Tuning an antibody Fv against an XRE family transcriptional regulator

The starting design was an antibody Fv modelled against an XRE family transcriptional regulator from Bacilli, possibly a single domain of that protein. Nothing was measured in a lab: the structures were computed, and each effect was judged from the predicted interface.

Target sequence: MQYKLFALRKEQNMSQSEVASLLGITTKTYGLKERGESPFDSDEMFKLSRLFNRPMDEIFLPRSHRIGDKF

Starting design: VH: QVQLVQSGAEVKKPGSSVKVSCKASGGSFRRYIISWVRQAPGQGLEWMGGIVFLFGTANYAQKFQGRVTITADESTSTAYMELSSLRSEDTAVYYCARPLGPAIASWFWGQGTLVTVSS VL: DIVMTQSPDSLAVSLGERATINCKSSQSLLDSDEGRDLLAWYQQKPGQPPKLLIYWTSSKLSGVPDRFSGSGSGTDFTLTISSLQAEDVAVYYCQQYYDTPLTFGQGTKVEIK

This is the structural model for those sequences.
């Protein structure tokens, strides 16, 4: 579960469908990635960083939680 | 208040291209997706594709893949739809549309642009 | 692609009577995170762009008369006009906005009987 991402999305009053549309992926695919069942690719992570205007460590979990491999 | 203003009607010959503009005003454009929907005379509504202003990335309905190009000019808040290799069955009213809020379907509609394709 | 099927294709209703339009999707439109079905209804009068009436299956847009209501869940949805007025003569479309390509029902023409 990408808990930081979930919290940011809810704070901005955004649905999974809206974020999925902005990333150009299906709502199902986005849901899998937000739940940690599938990884975000680097392009998606940069887009989410731009969308939320936050550094990646405020959006994604560390390597023991997936995101840590990216720093 | 959100407004979408489209370019004027066009008459085109088969095999040519048409480029319709859609100028957006009002509100923040950060989370904008502009969709293009067409309606042939007496027919239903057909989604063609859309563009995310923030990223400049477009998605297309498979039926139009290869013939349609959707672009955006962020500096002028204008989206464009270009349809190539026109045929008589492409005669339609072309609408641009934008959702009001993050979870709402496309529902702010431009006034429509009639494109007539005749020999 | 999510296929949207409306019934009937046309409907003739006496003034003041109830009009009911059904819409079925080929898959669930439920956003389980939001707890909402991503289904909209549009009204289109001749020579005009479509006008949004209802989103999230049952949420009315500001300015939409009380006689319009939406219901349903999952794959089965309904638009109801409780007391048809002359100005309600139009074509009505359901639309899913769950995933791209965004798809519409084929439309239902509502006329005065």
């Amino acid at each position: 579960m990408q808990y930081k991402l979930f919290a940011l999305r809810k704070e901005q009053n955004m649905s999974q469908s809206e974020v999925a549309s902005l990333l150009g992926i299906t709502t199902k695919t986005y849901g899998l990635k937000e739940r940690g069942e599938s990884p975000f690719d680097s392009d998606e992570m940069f887009k989410l960083s731009r969308l939320f205007n936050r550094p990646m460590d405020e959006i994604f979990l560390p390597r023991s939680h997936r995101i840590g491999d990216k720093f | 208040q959100v407004q979408l203003v489209q370019s004027g009607a066009e008459v085109k010959k088969p095999g040519s291209s048409v480029k319709v503009s859609c100028k957006a005003s009002g509100g923040s454009f950060r989370r904008y997706i502009i969709s293009w929907v067409r309606q042939a005379p007496g027919q239903g509504l057909e989604w063609m594709g859309g563009i995310v202003f923030l990223f400049g990335t477009a998605n297309y309905a498979q039926k139009f893949q290869g013939r349609v190009t959707i672009t955006a000019d962020e500096s002028t808040s204008t989206a464009y739809m270009e349809l190539s290799s026109l045929r008589s069955e492409d005669t339609a009213v072309y609408y641009c549309a934008r959702p009001l809020g993050p979870a709402i379907a496309s529902w702010f509609w431009g006034q429509g642009t009639l494109v007539t394709v005749s020999s | 692609d999510i296929v949207m099927t409306q019934s009937p294709d046309s409907l003739a209703v006496s003034l003041g009577e109830r009009a009911t339009i059904n819409c079925k999707s080929s898959q669930s439109l439920l956003d389980s995170d939001e707890g909402r079905d991503l289904l909209a209804w549009y009204q289109q009068k001749p020579g005009q762009p479509p006008k949004l009436l209802i989103y999230w299956t049952s949420s009315k847009l500001s300015g939409v008369p009380d006689r319009f209501s939406g219901s349903g869940s999952g794959t089965d949805f309904t638009l109801t006009i409780s007391s048809l007025q002359a100005e309600d003569v139009a074509v009505y479309y359901c639309q899913q906005y769950y995933d791209t390509p965004l798809t519409f029902g084929q439309g239902t023409k509502v006329e005065i009987k």

Residues are numbered sequentially along each chain, not by an antibody convention. The heavy chain covered a largely nonpolar patch on the target's helices. Heavy-chain Ile33 and Val52 lay against target Leu22, while heavy-chain Leu54 and Phe55 met target Lys47, Arg50 and Leu51. The light chain faced a more polar surface, with its acidic CDR-L1 at target Arg9 and Lys10 and its CDR-L3 hydrogen-bonded to target Ser17 and Thr27.

Step 1. Heavy-chain Asn59Tyr with light-chain Asp99Asn had an essentially neutral predicted effect. In CDR-H2, Asn59 had only grazed target Gly24, whereas tyrosine rested on it and hydrogen-bonded to the target backbone at Leu22 and Gly24. In CDR-L3, asparagine kept aspartate's contacts with target Thr26 and Thr27. Heavy-chain Leu54 and Phe55 lost contacts with target Arg50, perhaps cancelling the gain. The starting design was retained.

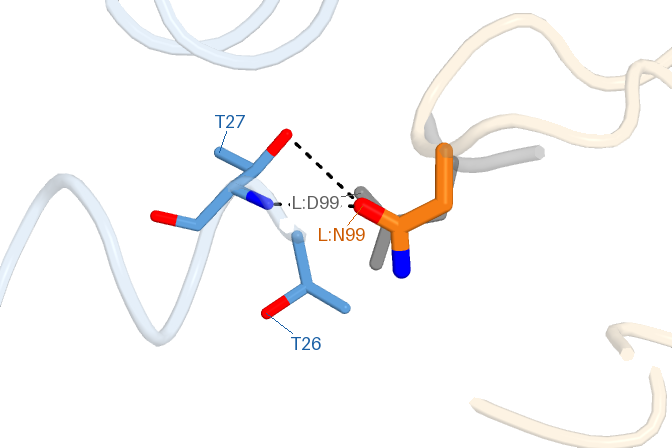
Light-chain Asp99Asn beside target Thr26 and Thr27, with the old side chain gray, the new one orange and the target's residues blue. In every panel, a dashed line is a polar contact in that particular model; the description keeps to bonds found in a majority of the models.

Step 2. For heavy-chain Phe55Glu, the predicted effect was strongly negative. This CDR-H2 ring had lain against target Lys47 and Arg50, and the variant could not be placed reliably. Glutamate might seem a natural partner for these basic residues, but their long hydrocarbon stems probably suited a nonpolar ring better.

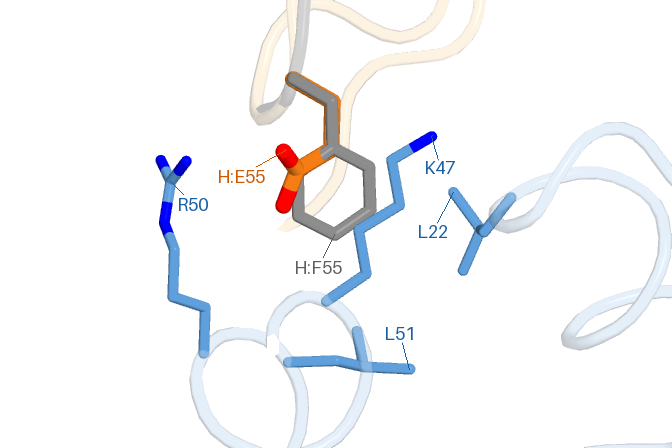
Heavy-chain Phe55Glu, laid onto the earlier design's pose, with target Leu22, Lys47, Arg50 and Leu51.

Step 3. Combining heavy-chain Leu54Arg and light-chain Asp99Val gave a large negative predicted effect. Leu54 had nestled against target Leu51, and Asp99 had hydrogen-bonded to target Thr27. No trustworthy complex emerged. Arginine may have been repelled by target Arg50, and valine's side chain cannot hydrogen-bond, so either could have been responsible.

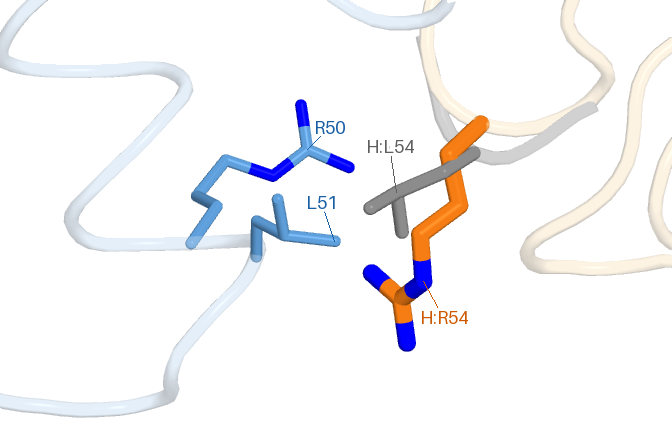
Heavy-chain Leu54Arg, laid onto the earlier design's pose, with target Arg50 and Leu51.

Step 4. Heavy-chain Ile33Leu, in CDR-H1, had a positive predicted effect and gave the best design so far. Leucine touched target Ser21 and Leu22 more lightly than isoleucine had. Heavy-chain Arg31 settled against target Leu51, while it and heavy-chain Arg30 lost hydrogen bonds to the target backbone. Moving the side chain's branch point may have let the loop reseat, but the contacts do not clearly explain the gain.

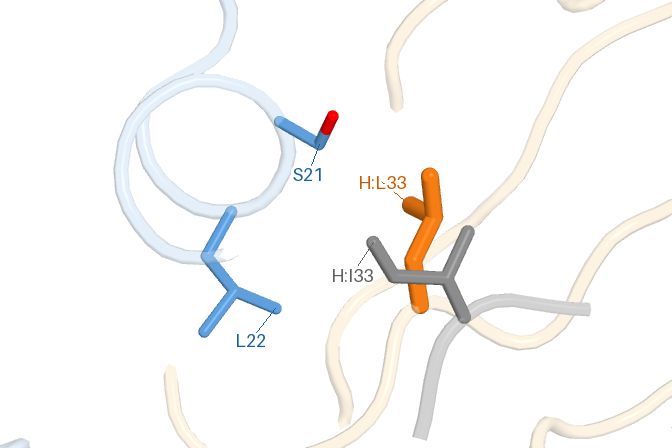
Heavy-chain Ile33Leu with target Ser21 and Leu22.

Step 5. The predicted effect of light-chain Leu38Val with light-chain Asp99Asn was positive, and both were carried forward. Valine in CDR-L1 skimmed target Ser17 as leucine had, and Asn99 preserved the contacts with target Thr26 and Thr27. The differences lay nearby: light-chain Asp31 gained a hydrogen bond to target Ser17 as light-chain Tyr98 lost its own, and light-chain Trp56 met target Ser15. This rearrangement may have helped, though neither substitution can be credited alone.

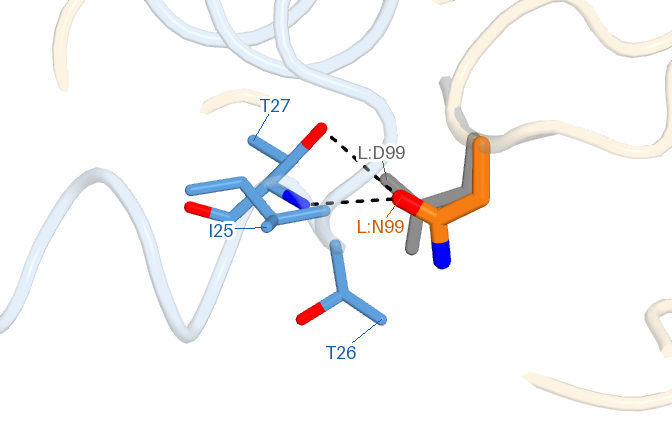
Light-chain Asp99Asn with target Ile25, Thr26 and Thr27.

Step 6. Heavy-chain Arg31Asn and light-chain Asn99Pro together had a strongly negative predicted effect. Arg31 had hydrogen-bonded to target Gln12 and leaned on Leu51, while Asn99 had bonded to target Thr27. The variant's placement was uncertain. Asparagine was plausibly too short to replace arginine, and proline would both remove hydrogen-bond donors and constrain CDR-L3.

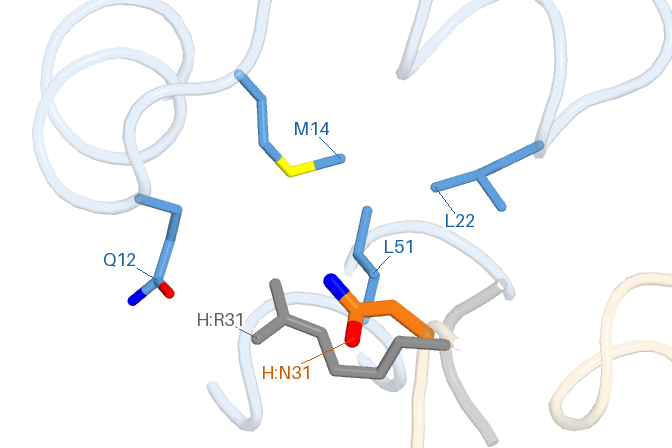
Heavy-chain Arg31Asn with target Gln12, Met14, Leu22 and Leu51.

Step 7. With heavy-chain Leu33Ser and light-chain Asn99Arg, the predicted effect was sharply negative. Leu33 had sat at the edge of target Leu22, and Asn99 had fitted against target Thr26 and Thr27. With no dependable model of the variant, the causes remained tentative: serine offered less nonpolar surface, and arginine may have been too long for close hydrogen bonding.

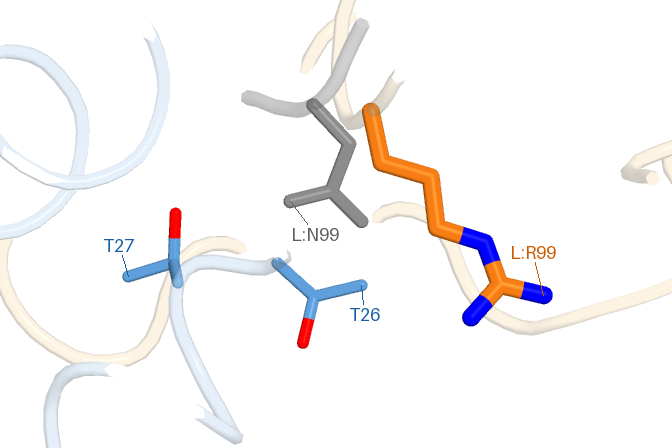
Light-chain Asn99Arg with target Thr26 and Thr27.

Step 8. Heavy-chain Ala103Arg plus light-chain Ser32Glu was about neutral in its predicted effect, and neither was kept. In CDR-H3, arginine retained alanine's contact with target Asn13, added a hydrogen bond to it, and bonded through its backbone to target Glu18. Neither serine nor glutamate in CDR-L1 engaged the target steadily. Polar contacts must compete with water, which may be why the additions brought no clear benefit.

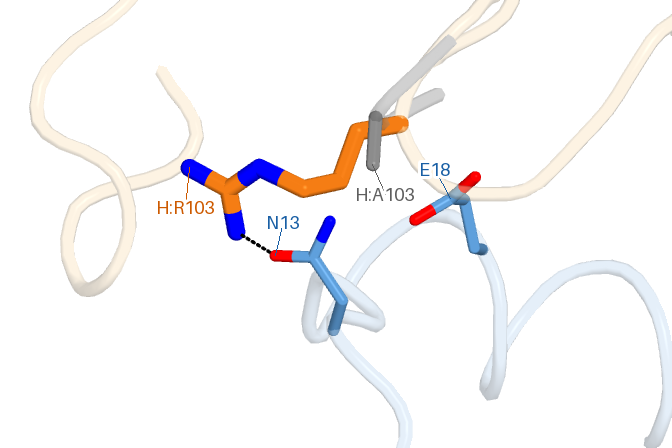
Heavy-chain Ala103Arg with target Asn13 and Glu18.

Step 9. Light-chain Asp33Leu produced a large negative predicted effect. This CDR-L1 aspartate had formed salt bridges with target Arg9 and Lys10 and touched Gln16, and with leucine the Fv found no convincing position. Although the aspartate also sat near the like-charged target Glu34, pairing with the basic helix apparently mattered more than relieving that repulsion.

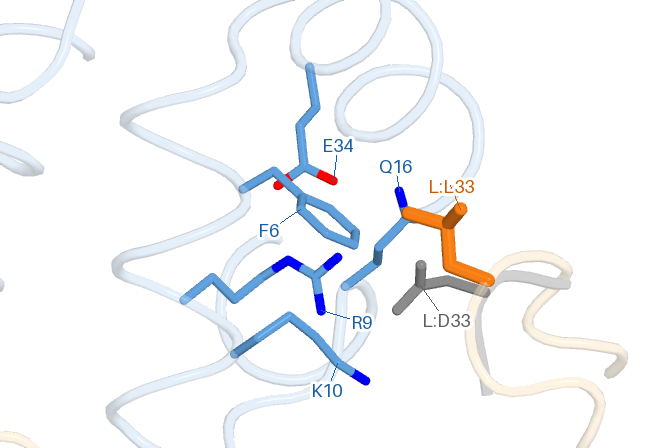
Light-chain Asp33Leu with target Phe6, Arg9, Lys10, Gln16 and Glu34.

Step 10. The predicted effect of heavy-chain Pro102Leu with light-chain Asn99Pro was strongly negative. Pro102 in CDR-H3 had rested against target Glu18, and Asn99 had bonded to target Thr27, but the new contacts could not be modelled reliably. Removing proline from one loop and adding it to another may have distorted both. As in step 6, the share due to Asn99Pro was not isolated.

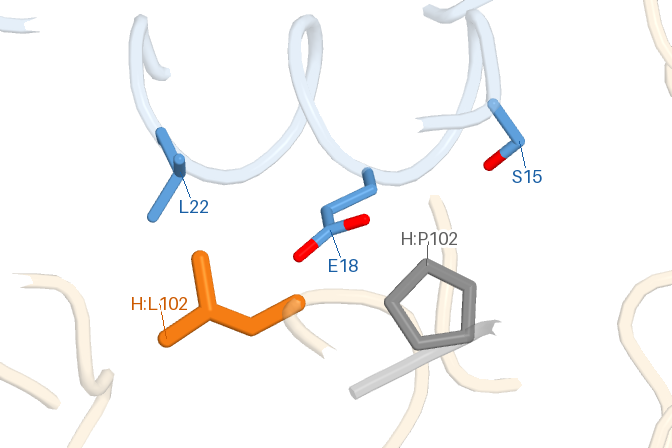
Heavy-chain Pro102Leu, laid onto the earlier design's pose, with target Ser15, Glu18 and Leu22.

Step 11. Heavy-chain Val52Leu and Thr57Asp, both in CDR-H2, had a sharply negative predicted effect. Leucine stayed against target Leu22 as valine had, and aspartate turned threonine's faint contact with target Lys47 into a salt bridge. These contacts do not explain the decline. Extra bulk or the cost of stripping water from a charge might have contributed.

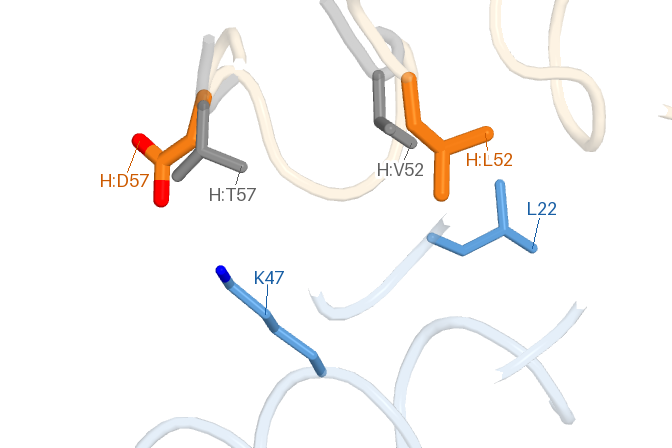
Heavy-chain Val52Leu and Thr57Asp with target Leu22 and Lys47.

Step 12. For heavy-chain Leu33Asp with heavy-chain Thr57Asn, the predicted effect was large and negative. Aspartate grazed target Ser21 instead of Leu22, while asparagine stayed loosely beside target Lys47 and also brushed Leu22. Light-chain Thr100 lost its packing against target Ser21. A charge beside the nonpolar patch was a plausible cause, consistent with the polar serine of step 7, although both variants carried another substitution.

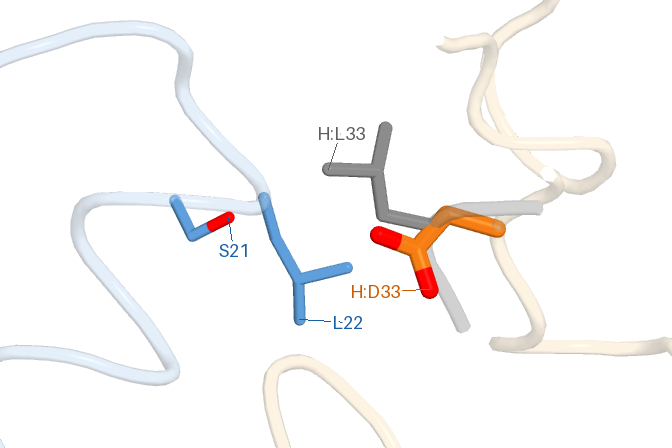
Heavy-chain Leu33Asp with target Ser21 and Leu22.

Step 13. Pairing heavy-chain Phe55His with light-chain Asp31Gln had a strongly negative predicted effect. Phe55 had by now spanned target Leu22, Lys47 and Leu51, and Asp31 in CDR-L1 had hydrogen-bonded to target Gln16 and Ser17. The variant's pose was unresolved. Histidine may have been too polar for the patch, and the longer, neutral glutamine probably matched the target's backbone less well.

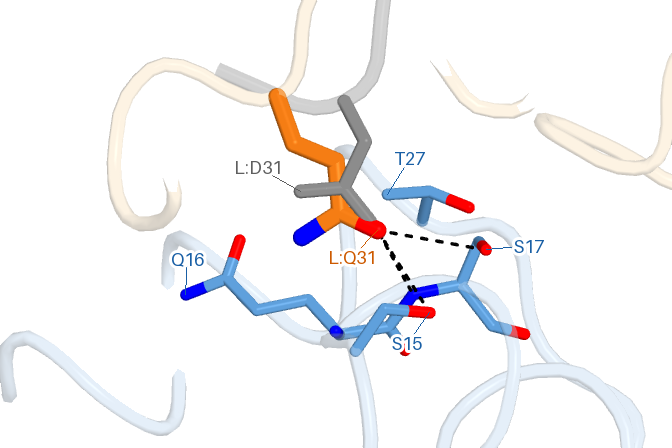
Light-chain Asp31Gln with target Ser15, Gln16, Ser17 and Thr27.

Step 14. Heavy-chain Tyr32Gly and light-chain Tyr98Gly gave a large negative predicted effect. In CDR-H1, glycine remained in marginal contact with target Leu22, like the tyrosine before it. In CDR-L3, backbone hydrogen bonding to target Thr27 survived, but the packing against it disappeared. Light-chain Asn99 also lost a hydrogen bond to target Thr27, and light-chain Thr100 slipped from target Ser21. The glycines may have left the loops too flexible.

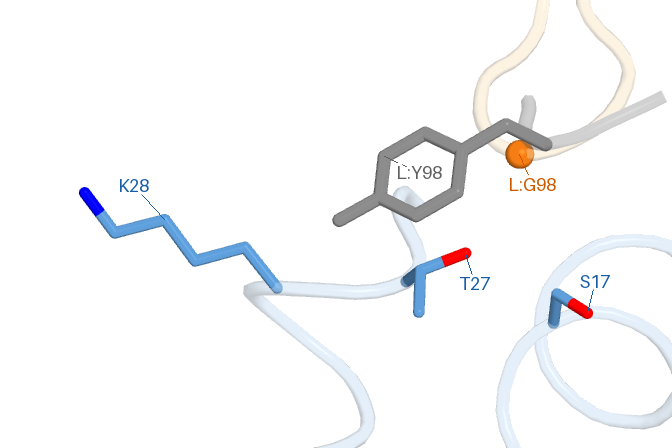
Light-chain Tyr98Gly with target Ser17, Thr27 and Lys28.

Step 15. With light-chain Thr100Leu and Leu102Phe, the predicted effect was positive, and both joined the best design so far. Thr100 had lain against target Ser21, whereas its replacement only brushed Ser21 and Gly24. Phenylalanine reached target Ser21 from a position that previously had no steady contact. The ring may have given CDR-L3 a broader surface against the helix, though the substitutions were not tested separately.

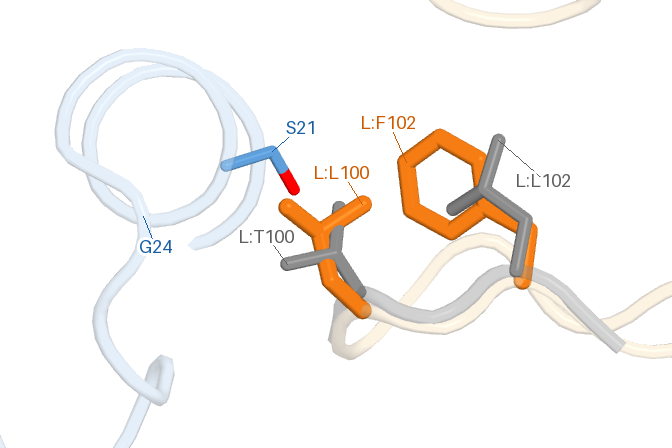
Light-chain Thr100Leu and Leu102Phe with target Ser21 and Gly24.

Step 16. Heavy-chain Val52Pro with heavy-chain Ala103Thr had a negative predicted effect. Proline reached target Leu22 less well than valine, and Thr103 made no lasting contact where alanine's backbone had by then bonded to target Glu18. Packing was also lost between heavy-chain Phe55 and target Leu51, and between light-chain Phe102 and target Ser21. Heavy-chain Arg30 regained a hydrogen bond to the backbone of target Arg50, apparently too little to compensate.

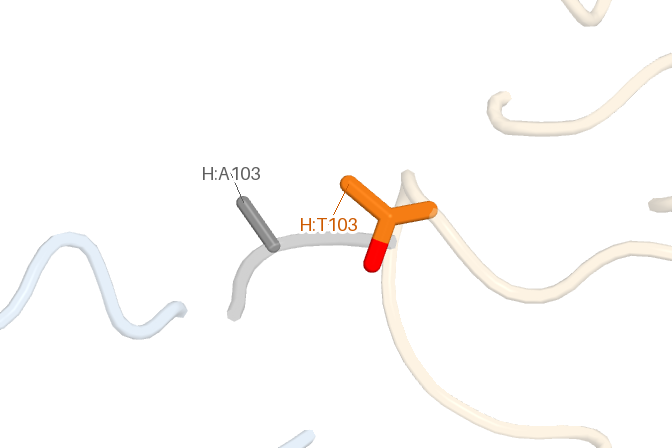
Heavy-chain Ala103Thr, with the old binder laid onto the new pose and no target residue close enough to be drawn.

The best design overall came from step 15. It carried heavy-chain Ile33Leu and light-chain Leu38Val, Asp99Asn, Thr100Leu and Leu102Phe. Their combined predicted effect relative to the start was strongly positive, and the interface was modelled with confidence.

Final design: VH: QVQLVQSGAEVKKPGSSVKVSCKASGGSFRRYLISWVRQAPGQGLEWMGGIVFLFGTANYAQKFQGRVTITADESTSTAYMELSSLRSEDTAVYYCARPLGPAIASWFWGQGTLVTVSS VL: DIVMTQSPDSLAVSLGERATINCKSSQSLLDSDEGRDVLAWYQQKPGQPPKLLIYWTSSKLSGVPDRFSGSGSGTDFTLTISSLQAEDVAVYYCQQYYNLPFTFGQGTKVEIK

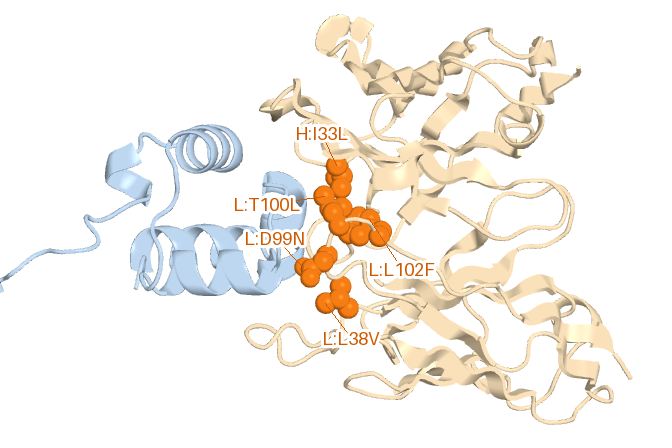
The whole final complex, with the target pale blue, the binder pale orange and the side chains that differ from the start as orange spheres.

Against this target, the predictions favored nonpolar cover over Leu22, Leu51 and the adjoining Lys47 and Arg50. Heavy-chain Val52, Leu54 and Phe55 supplied it, with leucine preferred to isoleucine at heavy-chain position 33 and the long heavy-chain Arg31 reaching target Gln12. On the polar face, they favored an acid at light-chain position 33 for target Arg9 and Lys10. The best design also had short hydrogen-bonding side chains at light-chain positions 31 and 99, facing target Ser17 and Thr27, and aromatic ones at light-chain positions 98 and 102, against target Thr27 and Ser21.

The clearest things to avoid were an acid in place of heavy-chain Phe55 and a nonpolar residue in place of light-chain Asp33. With less certainty, the paired substitutions argued against polar residues at heavy-chain position 33, valine, proline or arginine at light-chain position 99, and glycine in place of the loop tyrosines. Extra hydrogen bonds or salt bridges at the rim were no guarantee of better predicted binding.